Q: A histidine sits amid the helices of this site on an alphaproteobacterial HEPN AbiU2-like domain-containing protein. What does a 73-residue minibinder need to hold on there?

The target: MLSIKNKIWLLDEVVSTAFGSWHIYLAGHDKFSDWPEECRSQSAYRGYTTLRSLLCHSLMVACYALVDSSNKAYSLHHAVKDPDLIVTPMAVNKCENCLRLRSKIATYRNNVTAHVNNRRTQSEWAQFANIKNGEIDAFLLSARAVVEELGKVNLGTEFVPSSRMPFQRDFNEFCRVIIDNKS

The starting binder: MTPEEFARELRRRIRDAELKTADEVLDLYLKISEEIFDYFEDKNEPEYTRFYVRLNRHILFLFIFILAKIISS

Computed backbone of the complex, before any changes:
């Protein structure tokens, strides 16, 4: 059994992973047309779309982990019901916001085999799950709010949330390395 | 098989695959992602949940790095 501290740090790590994948994905959204002309080959385009597919899948894996209600998981769902934690109405309310997207997240997860077998493109995951960017934004902000509330109430000043490093800067640096190496 | 042994085997398979195209990267990544999910589906320990999340992140970055090398070559 994890301690209270380790339960909260686990959830913070999952939220941080989800935000990282999402922010890198957004940094690359609609950016291929802005690449220097010499870098816009068909091979570069396939690499670009593949990277976005990897990030989209990673995002959905993390989001599913945050709302998984199975007995083997420790998600936001479990944390707001955990008798060992002090749980405020605000944490419960923000968790409910996350749970509203659970069925769409589960639809994506349940079609993972279809992705493997049918080689679906990045745009096709949106058709399967019908998840809008604004819904993902709201989900992630609510998930972070749950973790921050639980951390503040249960751990006080001992809780130091994961760095919210500007993932956009990290993605831009990654893209610069690719562009610079394509001489 | 322990989670550590499982992770080592995944890294070995990725290395031995000698991935050369973006399609090969995506295909193997999705396959391994499903195997990670299946491996941890029966675990009841939050400790295994932490390893699950970290393994998925580590595997993602490994595939991103491989993809970057393919694009850059």

A: The binder's second helix covers that histidine, target H57, and its third runs alongside. All structures and binding effects here are computed and await experimental testing. Each round compares replacements in the binder with the reference, the best design so far.

Q: In S33Q/L60Y/S72T, S33 hydrogen-bonds to target H57, L60 rests on target L54 and S58, and S72 grazes target I178 and N181. Would dropping this variant mean missing a better binder?

A: No, predicted binding declines sharply, and no reliable pose emerges. Larger side chains may crowd the interface, but no single replacement can be blamed.

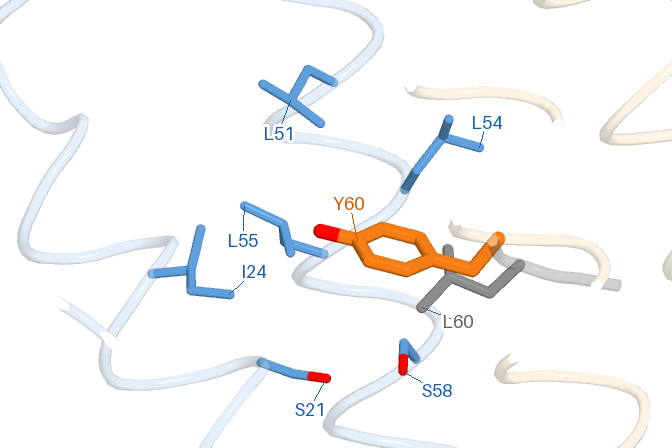
L60Y near target L54 and S58, with the old side chain gray, the new one orange and target residues blue. In every panel, a dashed line is a polar contact in that particular model; the text goes by what most predictions agree on, which may be fewer bonds.

Q: L26 touches target S53, while R50 engages target N6, L10 and E13. Does L26G/R50T loosen the hold?

A: Yes, the modelled hold is far weaker, with no dependable placement. Both replacements remove bulk, and glycine may also destabilize the second helix.

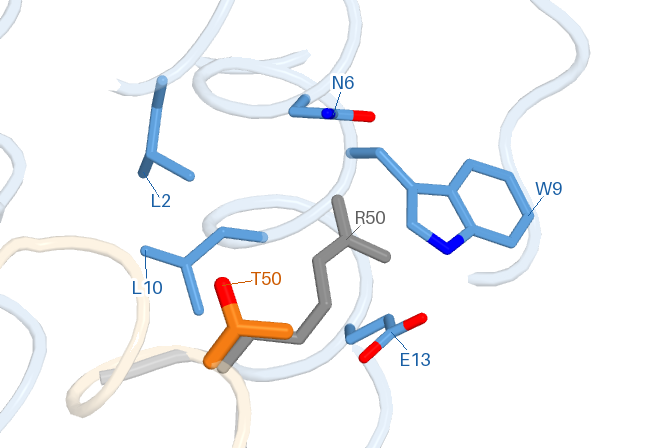
R50T beside target N6, L10 and E13.

Q: Claim: L26M alone, at that contact with target S53, binds about as well as the reference. True or false?

A: False; it is predicted to bind worse, although methionine reaches target T50, S53 and L54. Its flexible chain may cost more to hold still.

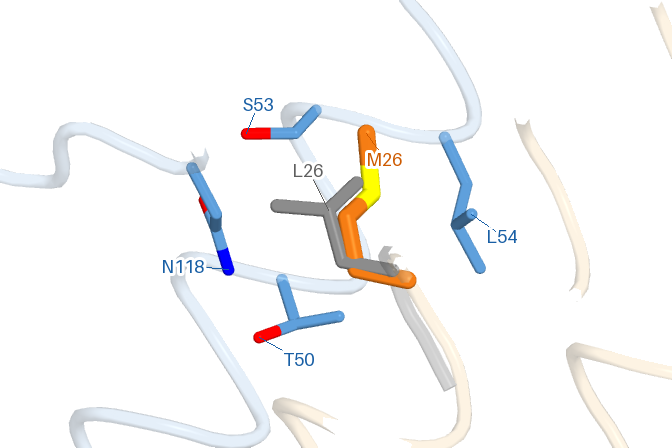
L26M with target T50, S53 and L54.

Q: A22 lies against target T50. Would I miss anything by dropping A22P?

A: Yes, keep it; predicted binding improves, and it becomes the reference. Proline still touches T50, and may stiffen the beginning of the second helix.

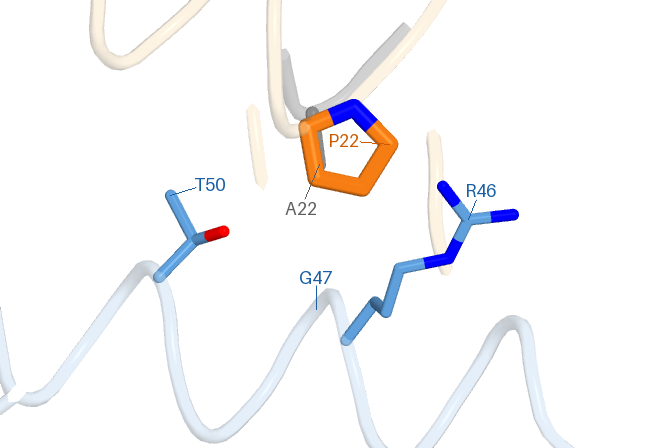
A22P near target R46, G47 and T50.

Q: R57, in the third helix, only brushes target E13 and T17. Does R57M reduce the hold?

A: Yes, greatly, in the prediction. Methionine settles on T17, while binder contacts with target L2 and F174 disappear and others form. Losing positive charge near E13 may matter, though the contacts hardly explain so large a decline.

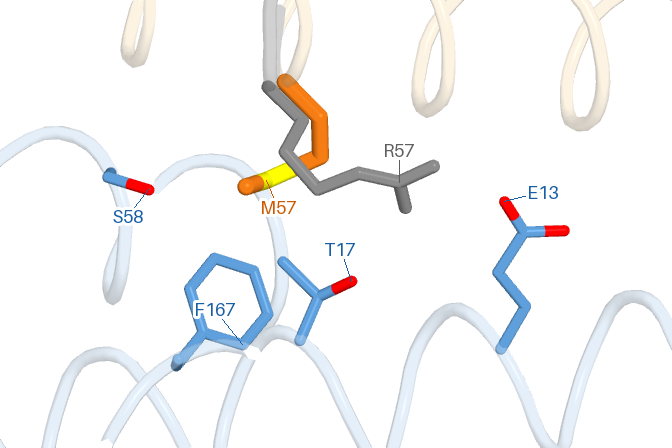
R57M with target E13, T17 and F167.

Q: L26 meets target S53, and E34 makes a salt bridge to target R109 and a hydrogen bond to target T113. True or false: L26V/E34D matches the reference?

A: False; computed binding is far worse, and the pose is uncertain. Both side chains shorten, so either might fall short of its partners.

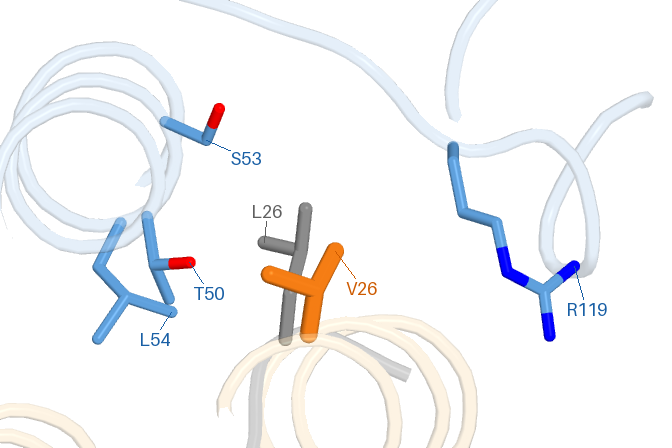
L26V near target T50, S53 and L54.

Q: N56 scarcely reaches target V61. I'm tempted to drop N56H. Would I lose a better binder?

A: Yes, it is expected to bind better and is carried forward. Histidine sits against V61, plausibly filling space that asparagine leaves open. Binder T49 also gains a hydrogen bond to the backbone of target Y74.

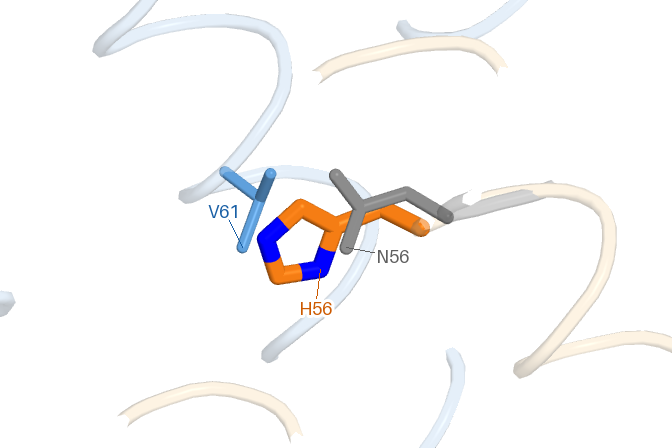
N56H beside target V61.

Q: Neither D23 nor F65 has a consistent target partner. Does D23E/F65Q weaken the hold?

A: No, the modelled hold becomes firmer, and both join the reference. E23 forms a salt bridge with target R46, while Q65 finds no lasting contact. Glutamate's extra reach is a plausible reason, but neither replacement is tested alone.

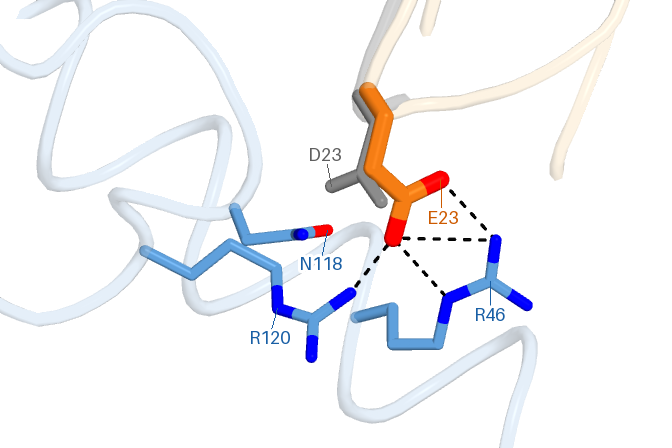
D23E near target R46, N118 and R120.

Q: Y29 lies across target L54 and H57. Claim: Y29L binds about equally well.

A: False; predicted binding is much worse. Leucine keeps both partners, though binder I64 loses target F174. A broad, flat ring probably covers this surface better.

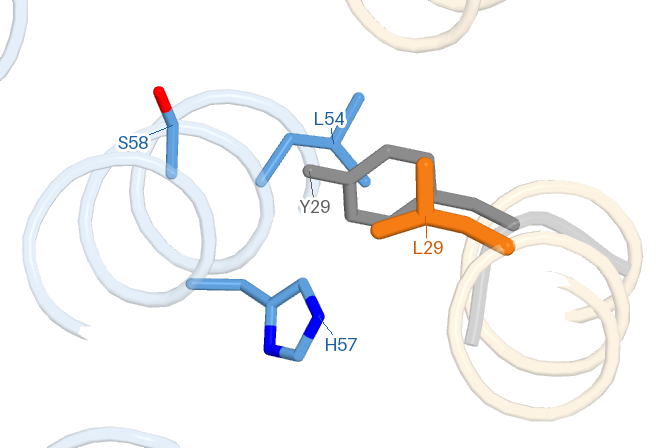
Y29L with target L54, H57 and S58.

Q: F37 leans on target Y64 and R109. Would skipping F37M cost me an improvement?

A: No, computed binding is about the same, so the reference stays. Methionine keeps R109 but loses Y64; new third-helix contacts with target F167 and F174 may compensate.

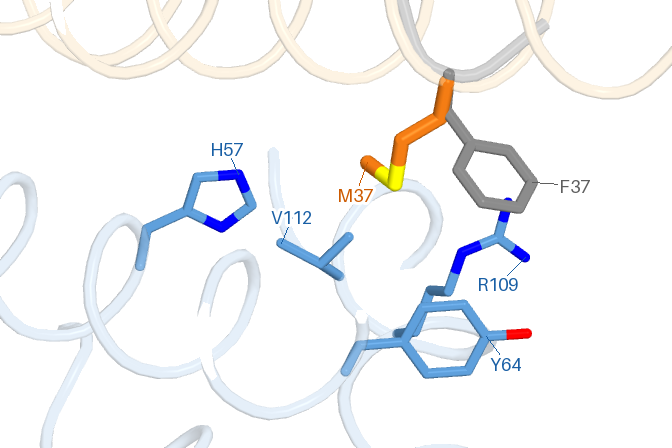
F37M beside target Y64 and R109.

Q: Y29 covers target L54 and H57, E34 now touches target T113, and R50 touches target L10. Does Y29F/E34D/R50A reduce the hold?

A: No, the predicted hold is essentially unaffected, and the reference stands. F29 and A50 keep those partners, while D34 only grazes T113. This suggests that the hydroxyl of Y29 is dispensable, and that L26V is the likelier problem in L26V/E34D.

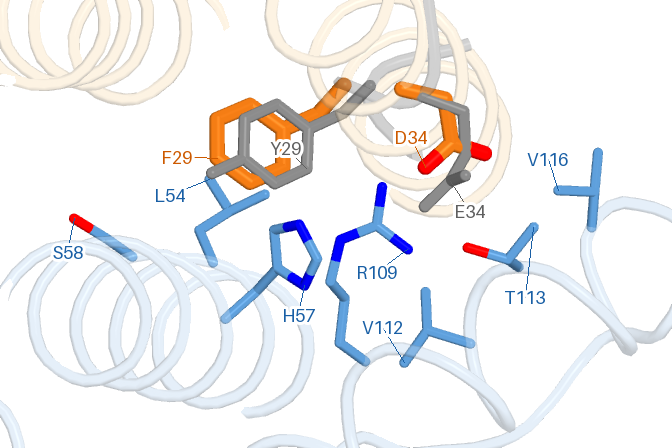
Y29F/E34D with target L54, H57, R109 and T113.

Q: L67 nestles against target G47, T50 and L51. True or false: L67F binds about as well?

A: False; it is predicted to bind far worse, with no trustworthy pose. The helices probably approach too closely here to admit a ring.

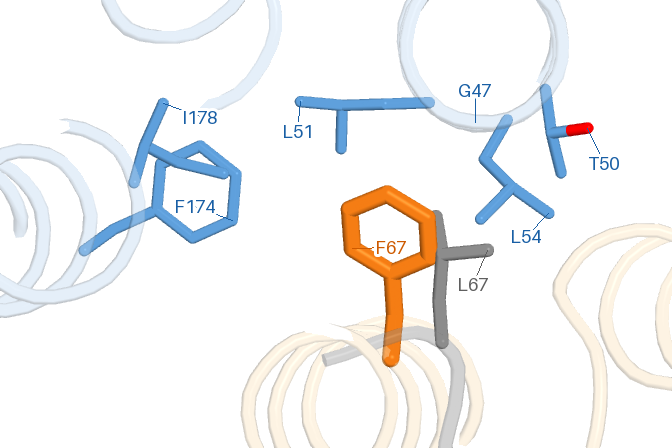
L67F among target G47, T50, L51 and F174.

Q: Y29K/F37H/A68G changes the ring on target L54 and H57, the ring on target Y64 and R109, and an alanine without a regular partner. Can I drop it?

A: Yes, expected binding falls steeply. K29 loses H57, H37 hydrogen-bonds to R109 but loses Y64, and G68 skims target V177. Losing the ring at 29 would fit the Y29L result, though the other replacements may contribute.

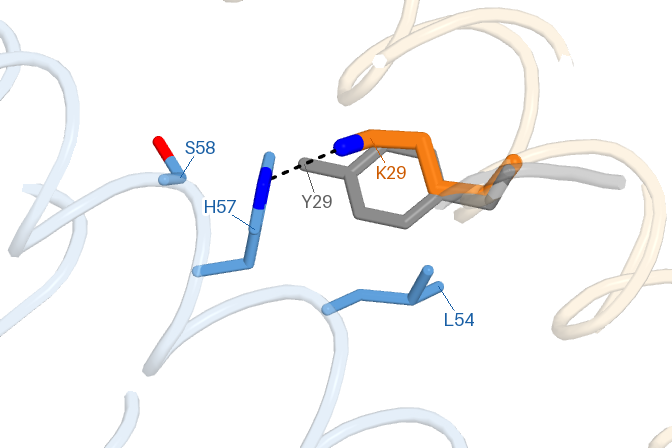
Y29K near target L54, H57 and S58.

Q: D42 grazes target K72, loop residue N44 rests on it, and A68 still lacks a partner. Does D42Q/N44G/A68I loosen the hold?

A: No, the computed hold is firmer, making this the reference. Q42 and G44 have little contact with K72, which binder P46 now meets, and I68 lies against target E173 and F174. Added hydrophobic burial may help, but the credit belongs to the set.

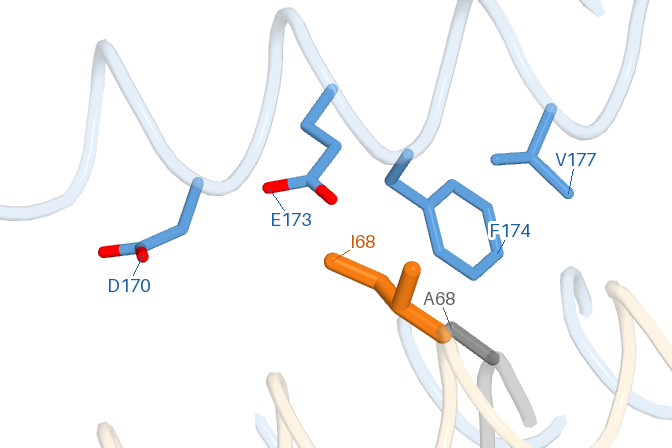
A68I with target E173, F174 and V177.

Q: R50 now touches target L10 and forms a salt bridge with target E13, while S72 brushes target V177. Claim: R50A/S72K binds about equally well.

A: True, as modelled, and it is not carried forward. A50 keeps L10, and K72 of the binder rests on V177. The salt bridge seems expendable, hinting that L26G is the costlier part of L26G/R50T.

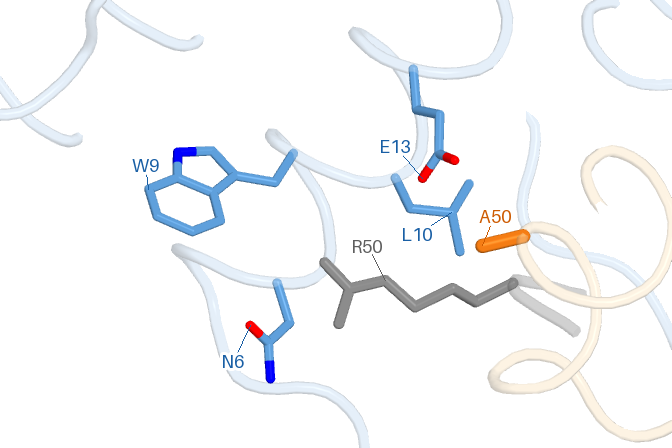
R50A beside target L10 and E13.

Q: I71 contacts target F174, V177 and I178. Would dropping I71V mean missing a better binder?

A: No, predicted binding is about level, so isoleucine stays. Valine touches target A44 and V177, suggesting that this helix end can settle in more than one way.

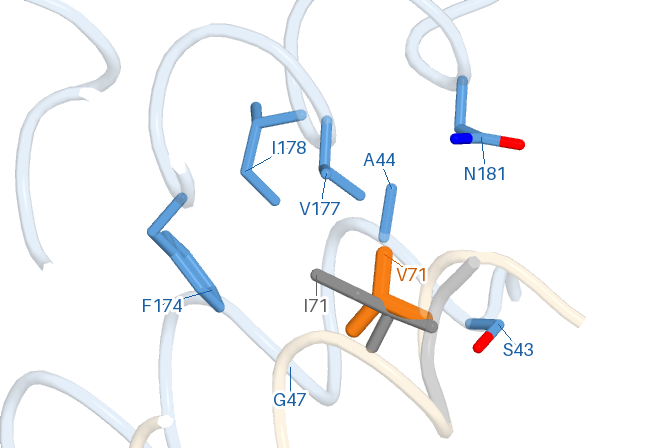
I71V among target A44, F174, V177 and I178.

Q: Which design comes out best overall?

A: The one carrying A22P/D23E/D42Q/N44G/N56H/F65Q/A68I, which has a confidently modelled interface and is predicted to bind far better than the start.

Its sequence: MTPEEFARELRRRIRDAELKTPEEVLDLYLKISEEIFDYFEQKGEPEYTRFYVRLHRHILFLFIQILIKIISS

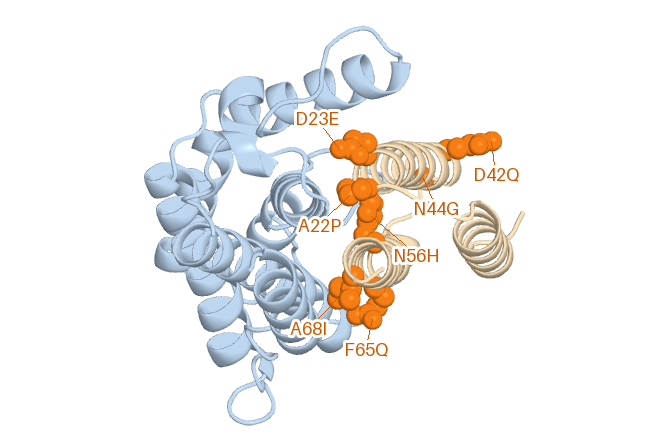
The whole final complex, with the target pale blue, the binder pale orange and side chains that differ from the start as orange spheres.

Q: So what does this target want from a binder?

A: The predictions favor a closely fitted core: an aromatic ring at binder position 29 over target L54 and H57, leucine at 26 against target S53, and leucine at 67 against target G47, T50 and L51. Around it, they favor proline at 22, histidine at 56 on target V61, and arginine at 57 near target E13. Glutamate at 23 facing target R46 and isoleucine at 68 on target F174 belong to improved designs, though only in combinations.

Positions 37, 50 and 71 appear more forgiving. The predictions argue against removing the ring at 29, shrinking 26 or making it more flexible, putting a ring at 67, or trading the arginine at 57 for methionine.